The target is a TIGR03564 family F420-dependent LLM class oxidoreductase from a Dehalococcoidia bacterium, and the sequence used may be a single domain of it. Its binding site spans helices, strands and loops, mixing hydrophobic surfaces with charged side chains.

Target sequence: MFRAWGGQSLRTSRSRRAYHRGGPEPGAAGGSPMGMRIITRAPGGGAADAVSAIVEPYKKIEADGFQSAWIGNHLNHDAMTICALAGQATSTIELGTAIVPTYPRHPMVMAQQALTTNMVCGGRFILGLGLSHKFIVEDWQGLTWSTPIRHLREYLEVLNPLLDGDLVNHNGQEYRVHMNNAPFTQLDVPGGGRPKVLIAALGPGTLKVTGELADGTSMFWCGPNYIEQTAVPTITKAADSVGRPAPRIIAGIPISVTNNEEAARASCGKVWEVYGKIYSYRKVIAAEGVSGVAEMAIVGDEATVRAQLKRLESIGVTDYNGAILPVPEDPDAPQRTYEFLKDLNTNGI

The starting design is an 88-residue minibinder: MSDDYDDPLEAEAEFLLMMARFPDGIIELLRKLIKENNDDDDDDEFEEFLEEFRDLLESDEVDPLTKFYLLQTVYDLMMFTFDGDDDD

Predicted starting complex, target first:
Amino acid sequence: MFRAWGGQSLRTSRSRRAYHRGGPEPGAAGGSPMGMRIITRAPGGGAADAVSAIVEPYKKIEADGFQSAWIGNHLNHDAMTICALAGQATSTIELGTAIVPTYPRHPMVMAQQALTTNMVCGGRFILGLGLSHKFIVEDWQGLTWSTPIRHLREYLEVLNPLLDGDLVNHNGQEYRVHMNNAPFTQLDVPGGGRPKVLIAALGPGTLKVTGELADGTSMFWCGPNYIEQTAVPTITKAADSVGRPAPRIIAGIPISVTNNEEAARASCGKVWEVYGKIYSYRKVIAAEGVSGVAEMAIVGDEATVRAQLKRLESIGVTDYNGAILPVPEDPDAPQRTYEFLKDLNTNGI
Amino acid sequence: MSDDYDDPLEAEAEFLLMMARFPDGIIELLRKLIKENNDDDDDDEFEEFLEEFRDLLESDEVDPLTKFYLLQTVYDLMMFTFDGDDDD
């Protein structure tokens, strides 16, 4: 029986909740995660012409100690297929999608693919889902956008039993799935078990559904005040209301380890102006305060950046995904930042 | 493609910089993303912003790493779900 890296099992002998006194800190290496995990984005395989070119970055990310790698679903590449290839080439790292859209894949097809991918990954696959965008769903794909919150809720209500290998009978406004007792419509859950399901959830409505029906949220470009004041309380309350475990909280926040903080914040400010044009991000930006556009980035020397990461851990972030910033006046900063994150995998925050 | 494809930073930079060969497409994608999620921007100010973004992508004076970061931002917006949560 495999135990998921990000999951818990009441049966696990090494992850015993009731029996961990003061948590031994094998922050000496190689043991269970201790506090906030350091995770990273992985290439989507876009220009790769060979399987070896696709999987080698994932092997390096694993060797550098990152606890999970997250793959985008490209228009010309399938993220779950790339996760399966990477899972064959790796042995310990978790592999997740950020994100696979729900609308174009019926939850029965999604369950089939996710269970297969998780089997190939040896139980290390994490299914990251999202709603995509209305113009992509309607104009590009010819589908109906409908009511996104009800869509997500019903999608998960159909998907979850299928991931557990159960028959589904669902008669809703978005989905009607009626599986009889026919044995061939019951899914076997092969080795590796059911994958965890995360949602790209930012707003309160989506966070509530996520807490009730999924295993956590994956947020990008979301600042610590919004996380502390809105995101974590909302999703946690929702999970508690239905008796689910504490949700996994992924925060993707831009980072630069540099001595030229002013240049890094100036570069971040230009990029952040784009996010200021997005309605759902206005609430996120407002929570960070008026001088906070460039202040959302985690910028400074190693000690300064470490202190900011400790804040994320203290407010409930379980996984930190560092989006590495360029700093034109300090062209070595991106590699210095990567080496800093890699060092955290060995030495802790 | 580089034989050093095991470097995650280099691999992602190469991929995104290849997409910069299509600046008109990137700008149109960004326009659709912003307009779908924005109900109150002045059309003239919005179009001026898009032209400034295009100028940065097309400029030979902007270094490749800065272009990579700009393109990564558009890509992240395409990948991320905007739920349009109401304040109801």

All structures here are computed, and calculation rather than measurement decides whether a replacement strengthens binding, weakens it or leaves it alone. Each round makes its replacements in the binder, starting from the best design so far.

Q: How does the starting design respond to L33→I/L65→Q/G84→N?

A: It is predicted to bind better, and all three replacements are kept. In binder helix 2, I33 lies against target H133 and F135, as leucine did. Q65 in helix 4 still meets target P326, and loop position 84 has no lasting contact in either form. Elsewhere, binder E52 gains a salt bridge to target K270. The replaced positions show no change in partners, so the source of the gain is unclear.

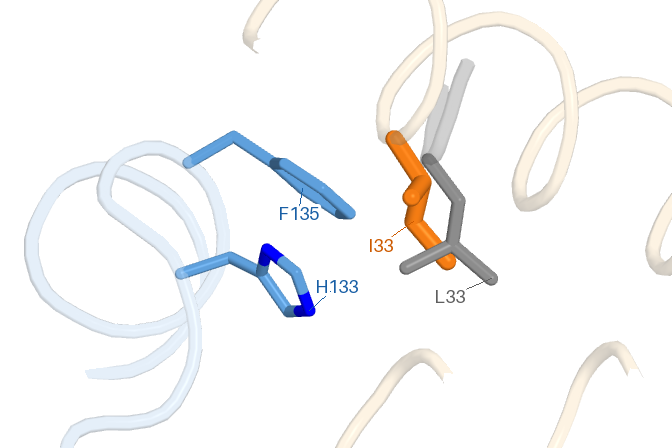
L33→I beside target H133 and F135, with the old side chain gray, the new one orange and target residues blue. Each close-up shows one of several predicted models, with close polar atoms joined by dashes; the discussion ignores those that don't recur across predictions.

Q: What comes of F15→Y/F46→I/F82→P/D85→E?

A: The calculation favors this set, which becomes the best design so far. In helix 1, Y15 stays on target G46 and exchanges N76 for A47. Loop residue P82 gives up the phenylalanine's contacts with target H133, I278 and Y281, while positions 46 and 85 lose only marginal ones. Proline restricts the backbone and may help shape the binder's tail, but no single replacement can be credited.

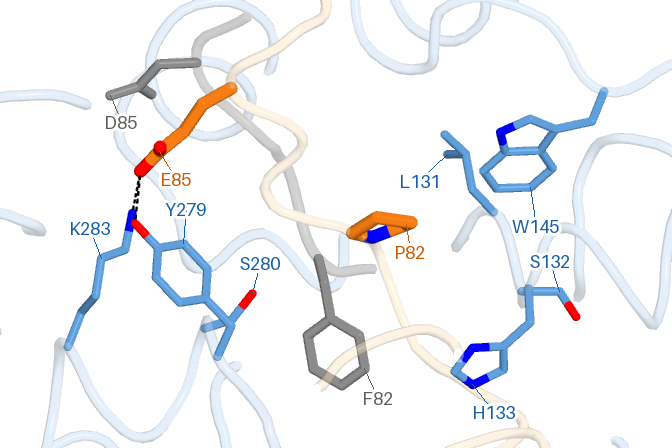
F82→P and D85→E, with target residues including H133, Y279 and K283.

Q: What does T81→A do by itself?

A: It gives an expected stronger binder and is carried forward. Threonine in this tail position rested on target L131, whereas alanine sits against S132 and H133. Nearby, binder M78 gains a backbone hydrogen bond to target H133, and binder M79 and F80 reach target H74 and S218, respectively. The smaller side chain probably lets the whole segment settle more closely.

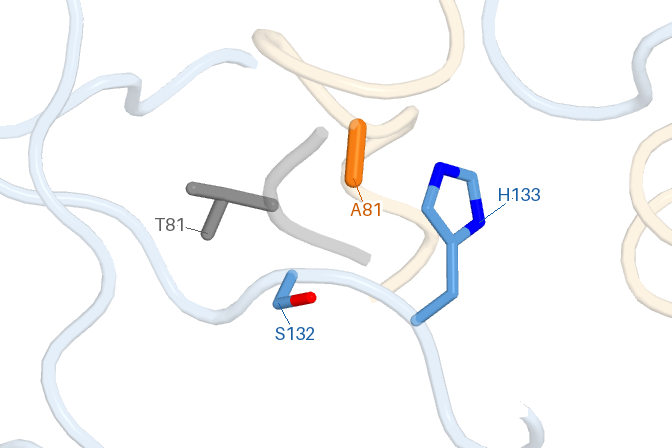
T81→A near target S132 and H133, with the old binder laid onto the new pose.

Q: How does E12→A/D39→S/F80→D fare?

A: This version is predicted to bind worse and is dropped. Binder F80 occupied a largely nonpolar patch formed by target A98, I99, A200, S218 and M219; aspartate leaves it and hydrogen-bonds to target Y281. Binder A12 loses the glutamate's hydrogen bonds to target G44 and H74, and S39 loses the salt bridge to target R282. Charge is a poor match for a nonpolar patch, though any of these losses could contribute.

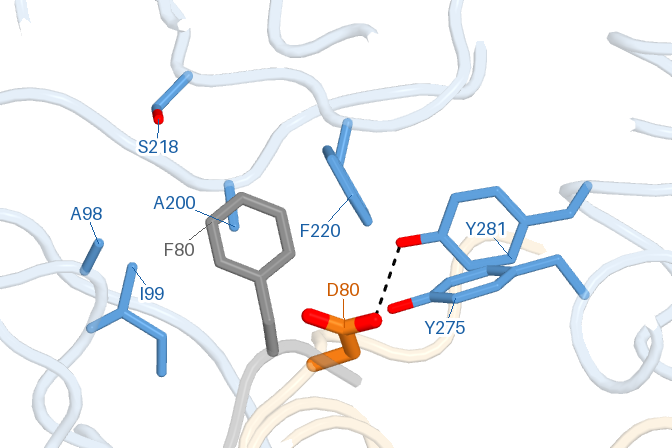
F80→D among target residues including A98, I99, A200, S218 and Y281.

Q: And L70→Q, in helix 4?

A: It is disfavored by the calculation, so leucine stays. L70 makes a hydrophobic contact with target V271, while glutamine only grazes target K270 and V271. The links from binder M78 to target H133 and from binder M79 to target H74 also disappear. A polar amide seems to seat this helix less well against the valine.

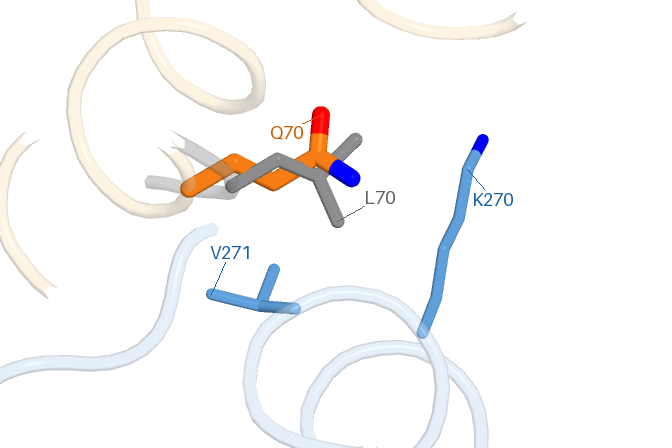
L70→Q next to target K270 and V271.

Q: What happens with L9→I/T73→I/Y75→L?

A: The result is expected to be a weaker binder and is set aside. Binder T73 hydrogen-bonded to target W272 and the backbone of V271; isoleucine touches both but has no hydroxyl to offer. In helix 1, I9 loses the contact with target R41, although L75 in helix 4 meets target H74 more fully than tyrosine did. The lost interactions may outweigh that closer fit, but their effects cannot be separated.

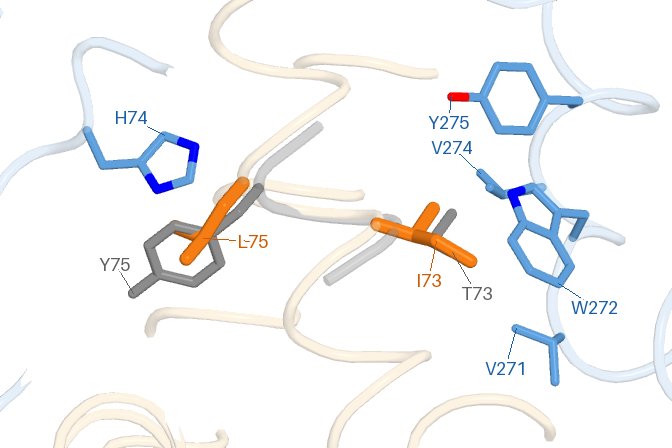
T73→I and Y75→L with target H74, V271, W272, V274 and Y275.

Q: Where does I33→R/F49→Y/L70→V/D87→P lead?

A: It is predicted to bind far worse, and none of it is kept. R33 retains target H133 and F135, adding a hydrogen bond to the histidine and a contact with target I278. However, its helix 2 neighbors suffer: binder L29 loses target F135, and binder E36 loses its bond to that residue's backbone. Y49 in helix 3 loses target E273, V70 still meets target V271, and P87 sheds faint tail contacts. A long, charged arginine may unsettle helix 2, although it is not tested alone.

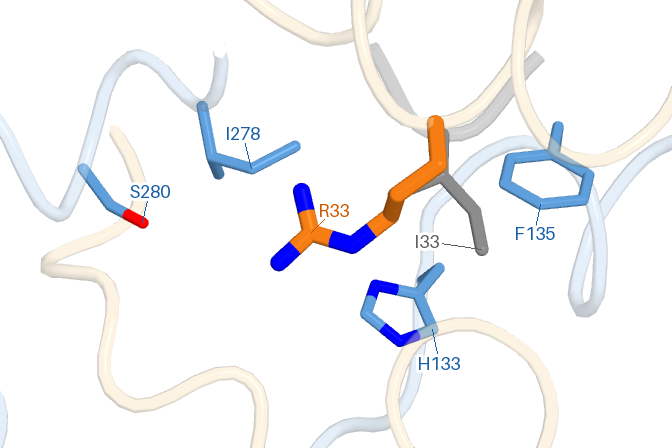
I33→R with target H133, F135, I278 and S280.

Q: What is the effect of D41→N/L77→F/D83→A?

A: The calculation strongly disfavors it, leaving the best design so far unchanged. Neutral N41 forfeits salt bridges to target K277 and R282. In the tail, D83 hydrogen-bonded to target T206 and the backbone of L202 and G203, whereas alanine just rests against target P148. F77 keeps the leucine's contacts and adds target I278. Removing the two carboxylates is a plausible cause, though distant binder Y5 also loses its hold on target I324, Q335 and Y338.

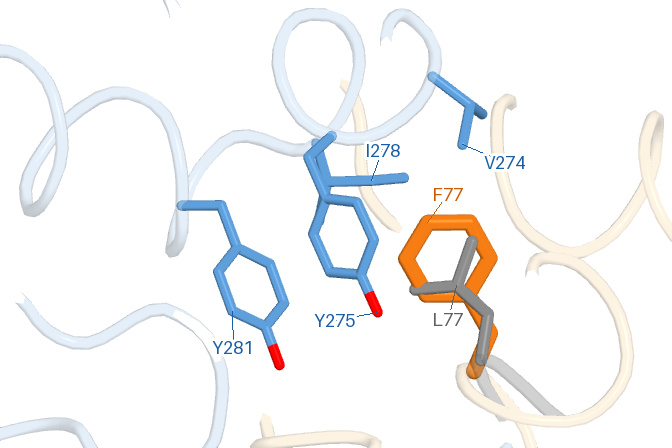
L77→F with target V274, Y275, I278 and Y281.

Q: How about I34→L/E36→D/D83→S/D88→N?

A: Weaker binding is expected, so the set is discarded. In helix 2, L34 trades target V274 for I278, and the shorter D36 keeps its hydrogen bonds but no longer lies against target K134. S83 still bonds to target T206, with backbone bonds to target A200, L202 and G203. N88 loses salt bridges to target R153 and K208. Reduced charge pairing may matter, but four simultaneous replacements leave that uncertain.

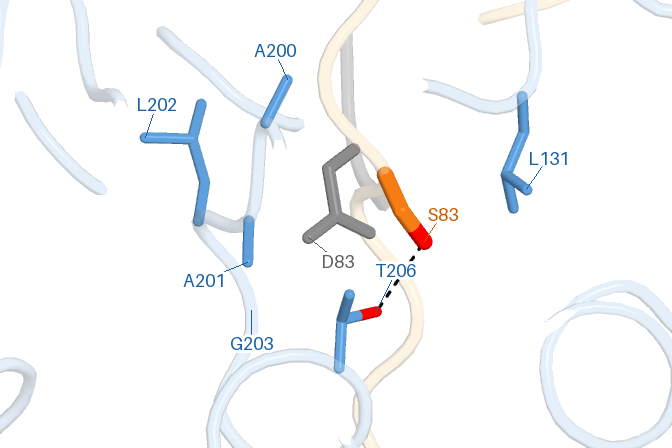
D83→S with target residues including A200, L202, G203 and T206.

Q: What does the calculation make of D41→E?

A: It disfavors the replacement, and aspartate remains. From the loop after helix 2, D41 pairs with both target K277 and R282, while glutamate pairs only with K277. Binder M79 and P82 also lose contact with target H74 and Y281, respectively. Since the charge is identical, side-chain length appears to matter here.

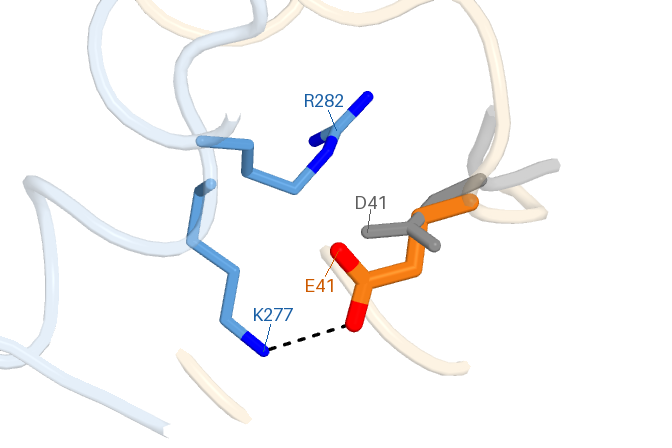
D41→E beside target K277 and R282.

Q: And the same exchange in the tail, D86→E?

A: Predicted binding is about the same, and the replacement is not adopted in this round. Either acid hydrogen-bonds to target Y279 and forms a salt bridge with target K283. This part of the tail presumably has room for the extra methylene.

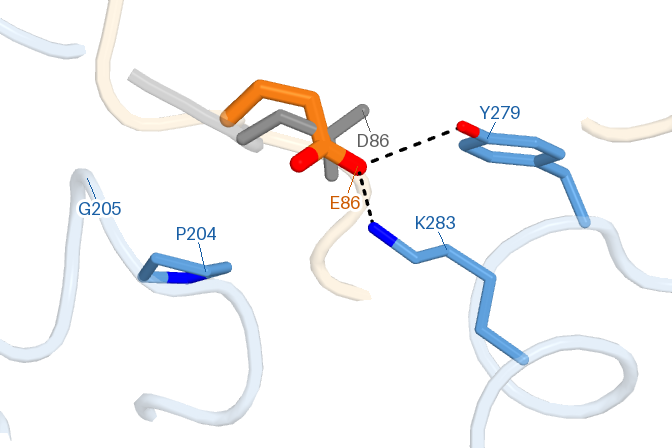
D86→E with target P204, G205, Y279 and K283.

Q: What follows from P8→M/L9→F/D86→E?

A: This combination is predicted to bind better and becomes the best design so far. In helix 1, proline only brushed target R41 and P43, but M8 reaches target P57, K60, I61 and Y338. F9 keeps target R41 and adds P43, and binder A11 gains a backbone hydrogen bond with target A47. E86 retains the salt bridge to target K283. Because D86→E alone made little difference, the larger hydrophobic pair in helix 1 probably supplies the gain.

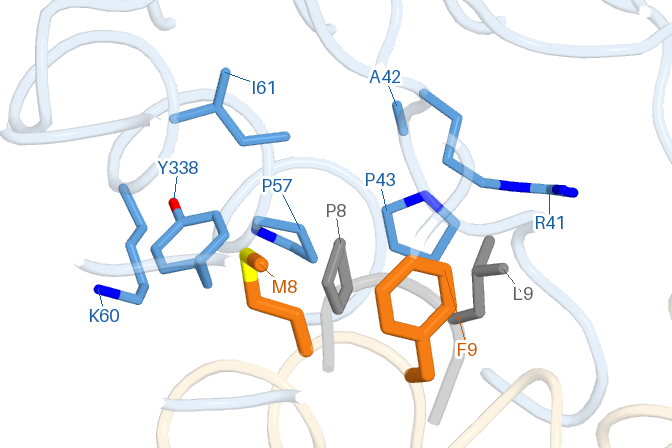
P8→M and L9→F with target residues including R41, P43, P57, K60, I61 and Y338.

Q: How does L56→V, in helix 3, compare?

A: The calculation finds little to choose between them, so L56 stays. Leucine only skims target K270, and valine makes no persistent contact. Binder T73 loses its hydrogen bond to target W272 without evident cost. Position 56 appears peripheral to the interface.

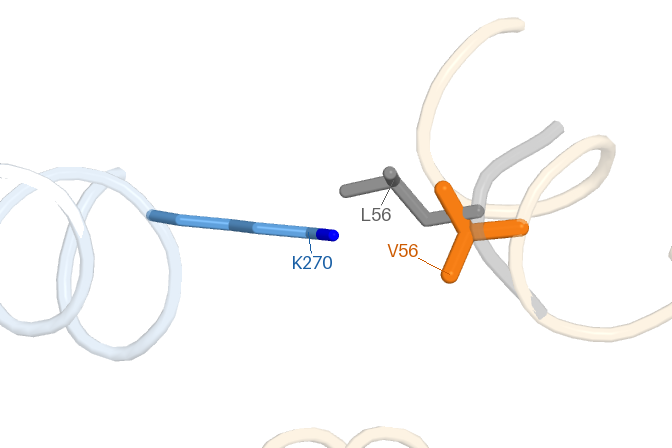
L56→V near target K270.

Q: What about L30→V, in helix 2?

A: Expected binding is essentially unchanged, and L30 is retained. Both side chains make only glancing contact with target V274, which may explain the indifference. Salt bridges shift elsewhere, with binder D41 gaining target R282 and binder E12 losing target R41, to no net effect.

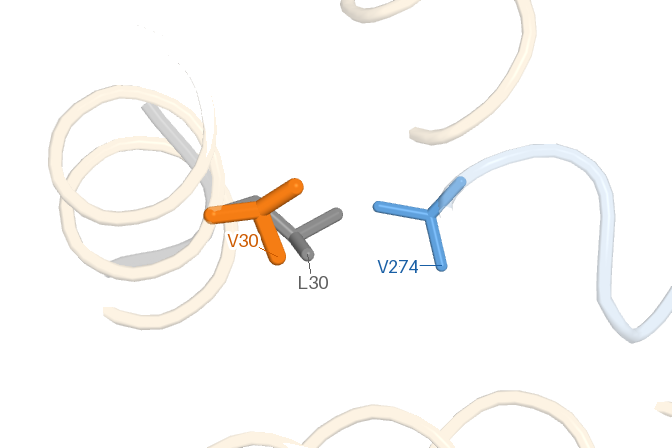
L30→V near target V274.

Q: How does A11→P/L70→Q/A81→N turn out?

A: It is disfavored by the calculation and goes no further. Proline, which lacks a backbone amide hydrogen, loses the bond that binder A11 made with target A47. Q70 again loosens the contact with target V271. N81 adds hydrogen bonds to target S132 and H133, but binder D83 loses one to target L202. As L70→Q was unfavorable alone, the other two cannot be judged individually.

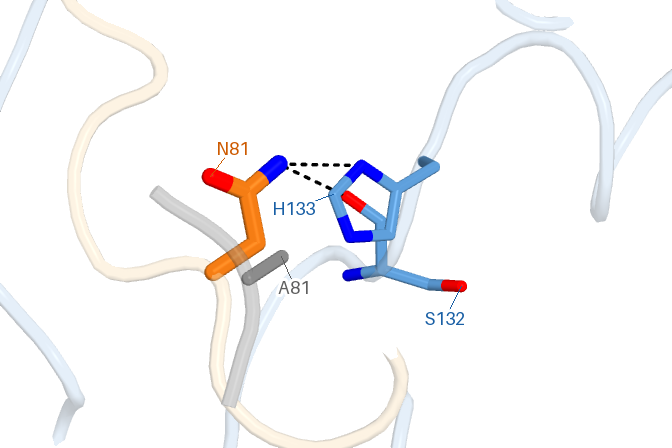
A81→N beside target S132 and H133.

Q: What results from N37→V/Q72→W/N84→I/E85→M?

A: The design is expected to be a weaker binder and is not kept. V37 stays against target I278 but loses the backbone bond to target Y279, while W72 adds target W272 to its R41 contact. In the tail, I84 gives up hydrogen bonds to target S280 and moves to P148 and I149. M85 loses a backbone bond to target G205 and lies against a patch including target L202, Y226 and S280. The new nonpolar contacts apparently fail to repay the lost hydrogen bonds.

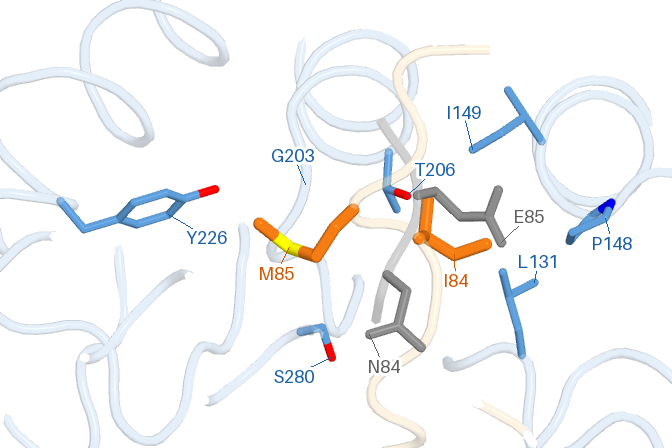
E85→M and N84→I with target residues including P148, I149, Y226 and S280.

Q: What does N37→Q/D63→S/T73→V do?

A: It is predicted to bind about equally well, so the best design so far stands. Q37 exchanges target I278 and Y279 for hydrogen bonds to target S280, and loop residue S63 loses a faint contact with target P328. V73 cannot form threonine's hydrogen bond to target W272, yet fits against target V271, W272 and Y275. Valine is close to threonine in size, suggesting that shape may count for more than the hydroxyl here.

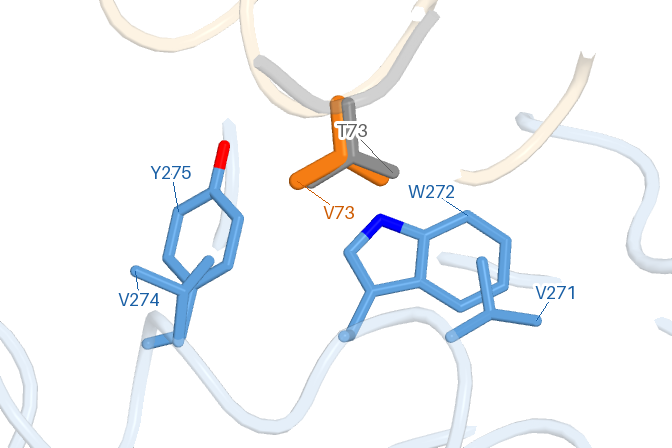
T73→V with target V271, W272, V274 and Y275.

The best design overall comes from the twelfth round and is predicted to bind far better than the start. It carries P8→M/L9→F/F15→Y/L33→I/F46→I/L65→Q/T81→A/F82→P/G84→N/D85→E/D86→E.

Final sequence: MSDDYDDMFEAEAEYLLMMARFPDGIIELLRKIIKENNDDDDDDEIEEFLEEFRDLLESDEVDPQTKFYLLQTVYDLMMFAPDNEEDD

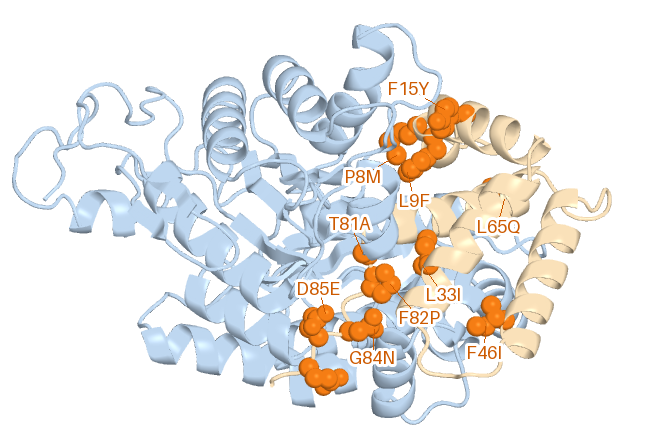
The whole final complex, with the target pale blue, the binder pale orange and side chains that differ from the start as orange spheres.

Against this target, the predictions favor a binder with several hydrophobic anchors. Binder M8 and F9 cover the target surfaces around I61, Y338 and P43; binder I33 meets target H133 and F135; and binder L70 and L77 lie along target V271, V274 and Y275. In the tail, the favored arrangement puts aromatic F80 against target A98, I99 and A200, followed by a small alanine at 81 beside target S132 and H133. Single replacements give the clearest support for binder L70 over glutamine, A81 over threonine and D41 over glutamate.

Around these anchors, the predictions favor binder acids facing target R41, R282 and K283, along with hydrogen bonds from binder N37, D83 and N84 to target Y279, T206 and S280, respectively. Binder positions 30, 56 and 86 tolerate the conservative replacements tried. On the less certain evidence of combined replacements, the things to avoid in the binder are charge at 33 or 80, proline at 11, and removal of the acidic and hydrogen-bonding side chains from its loop and tail.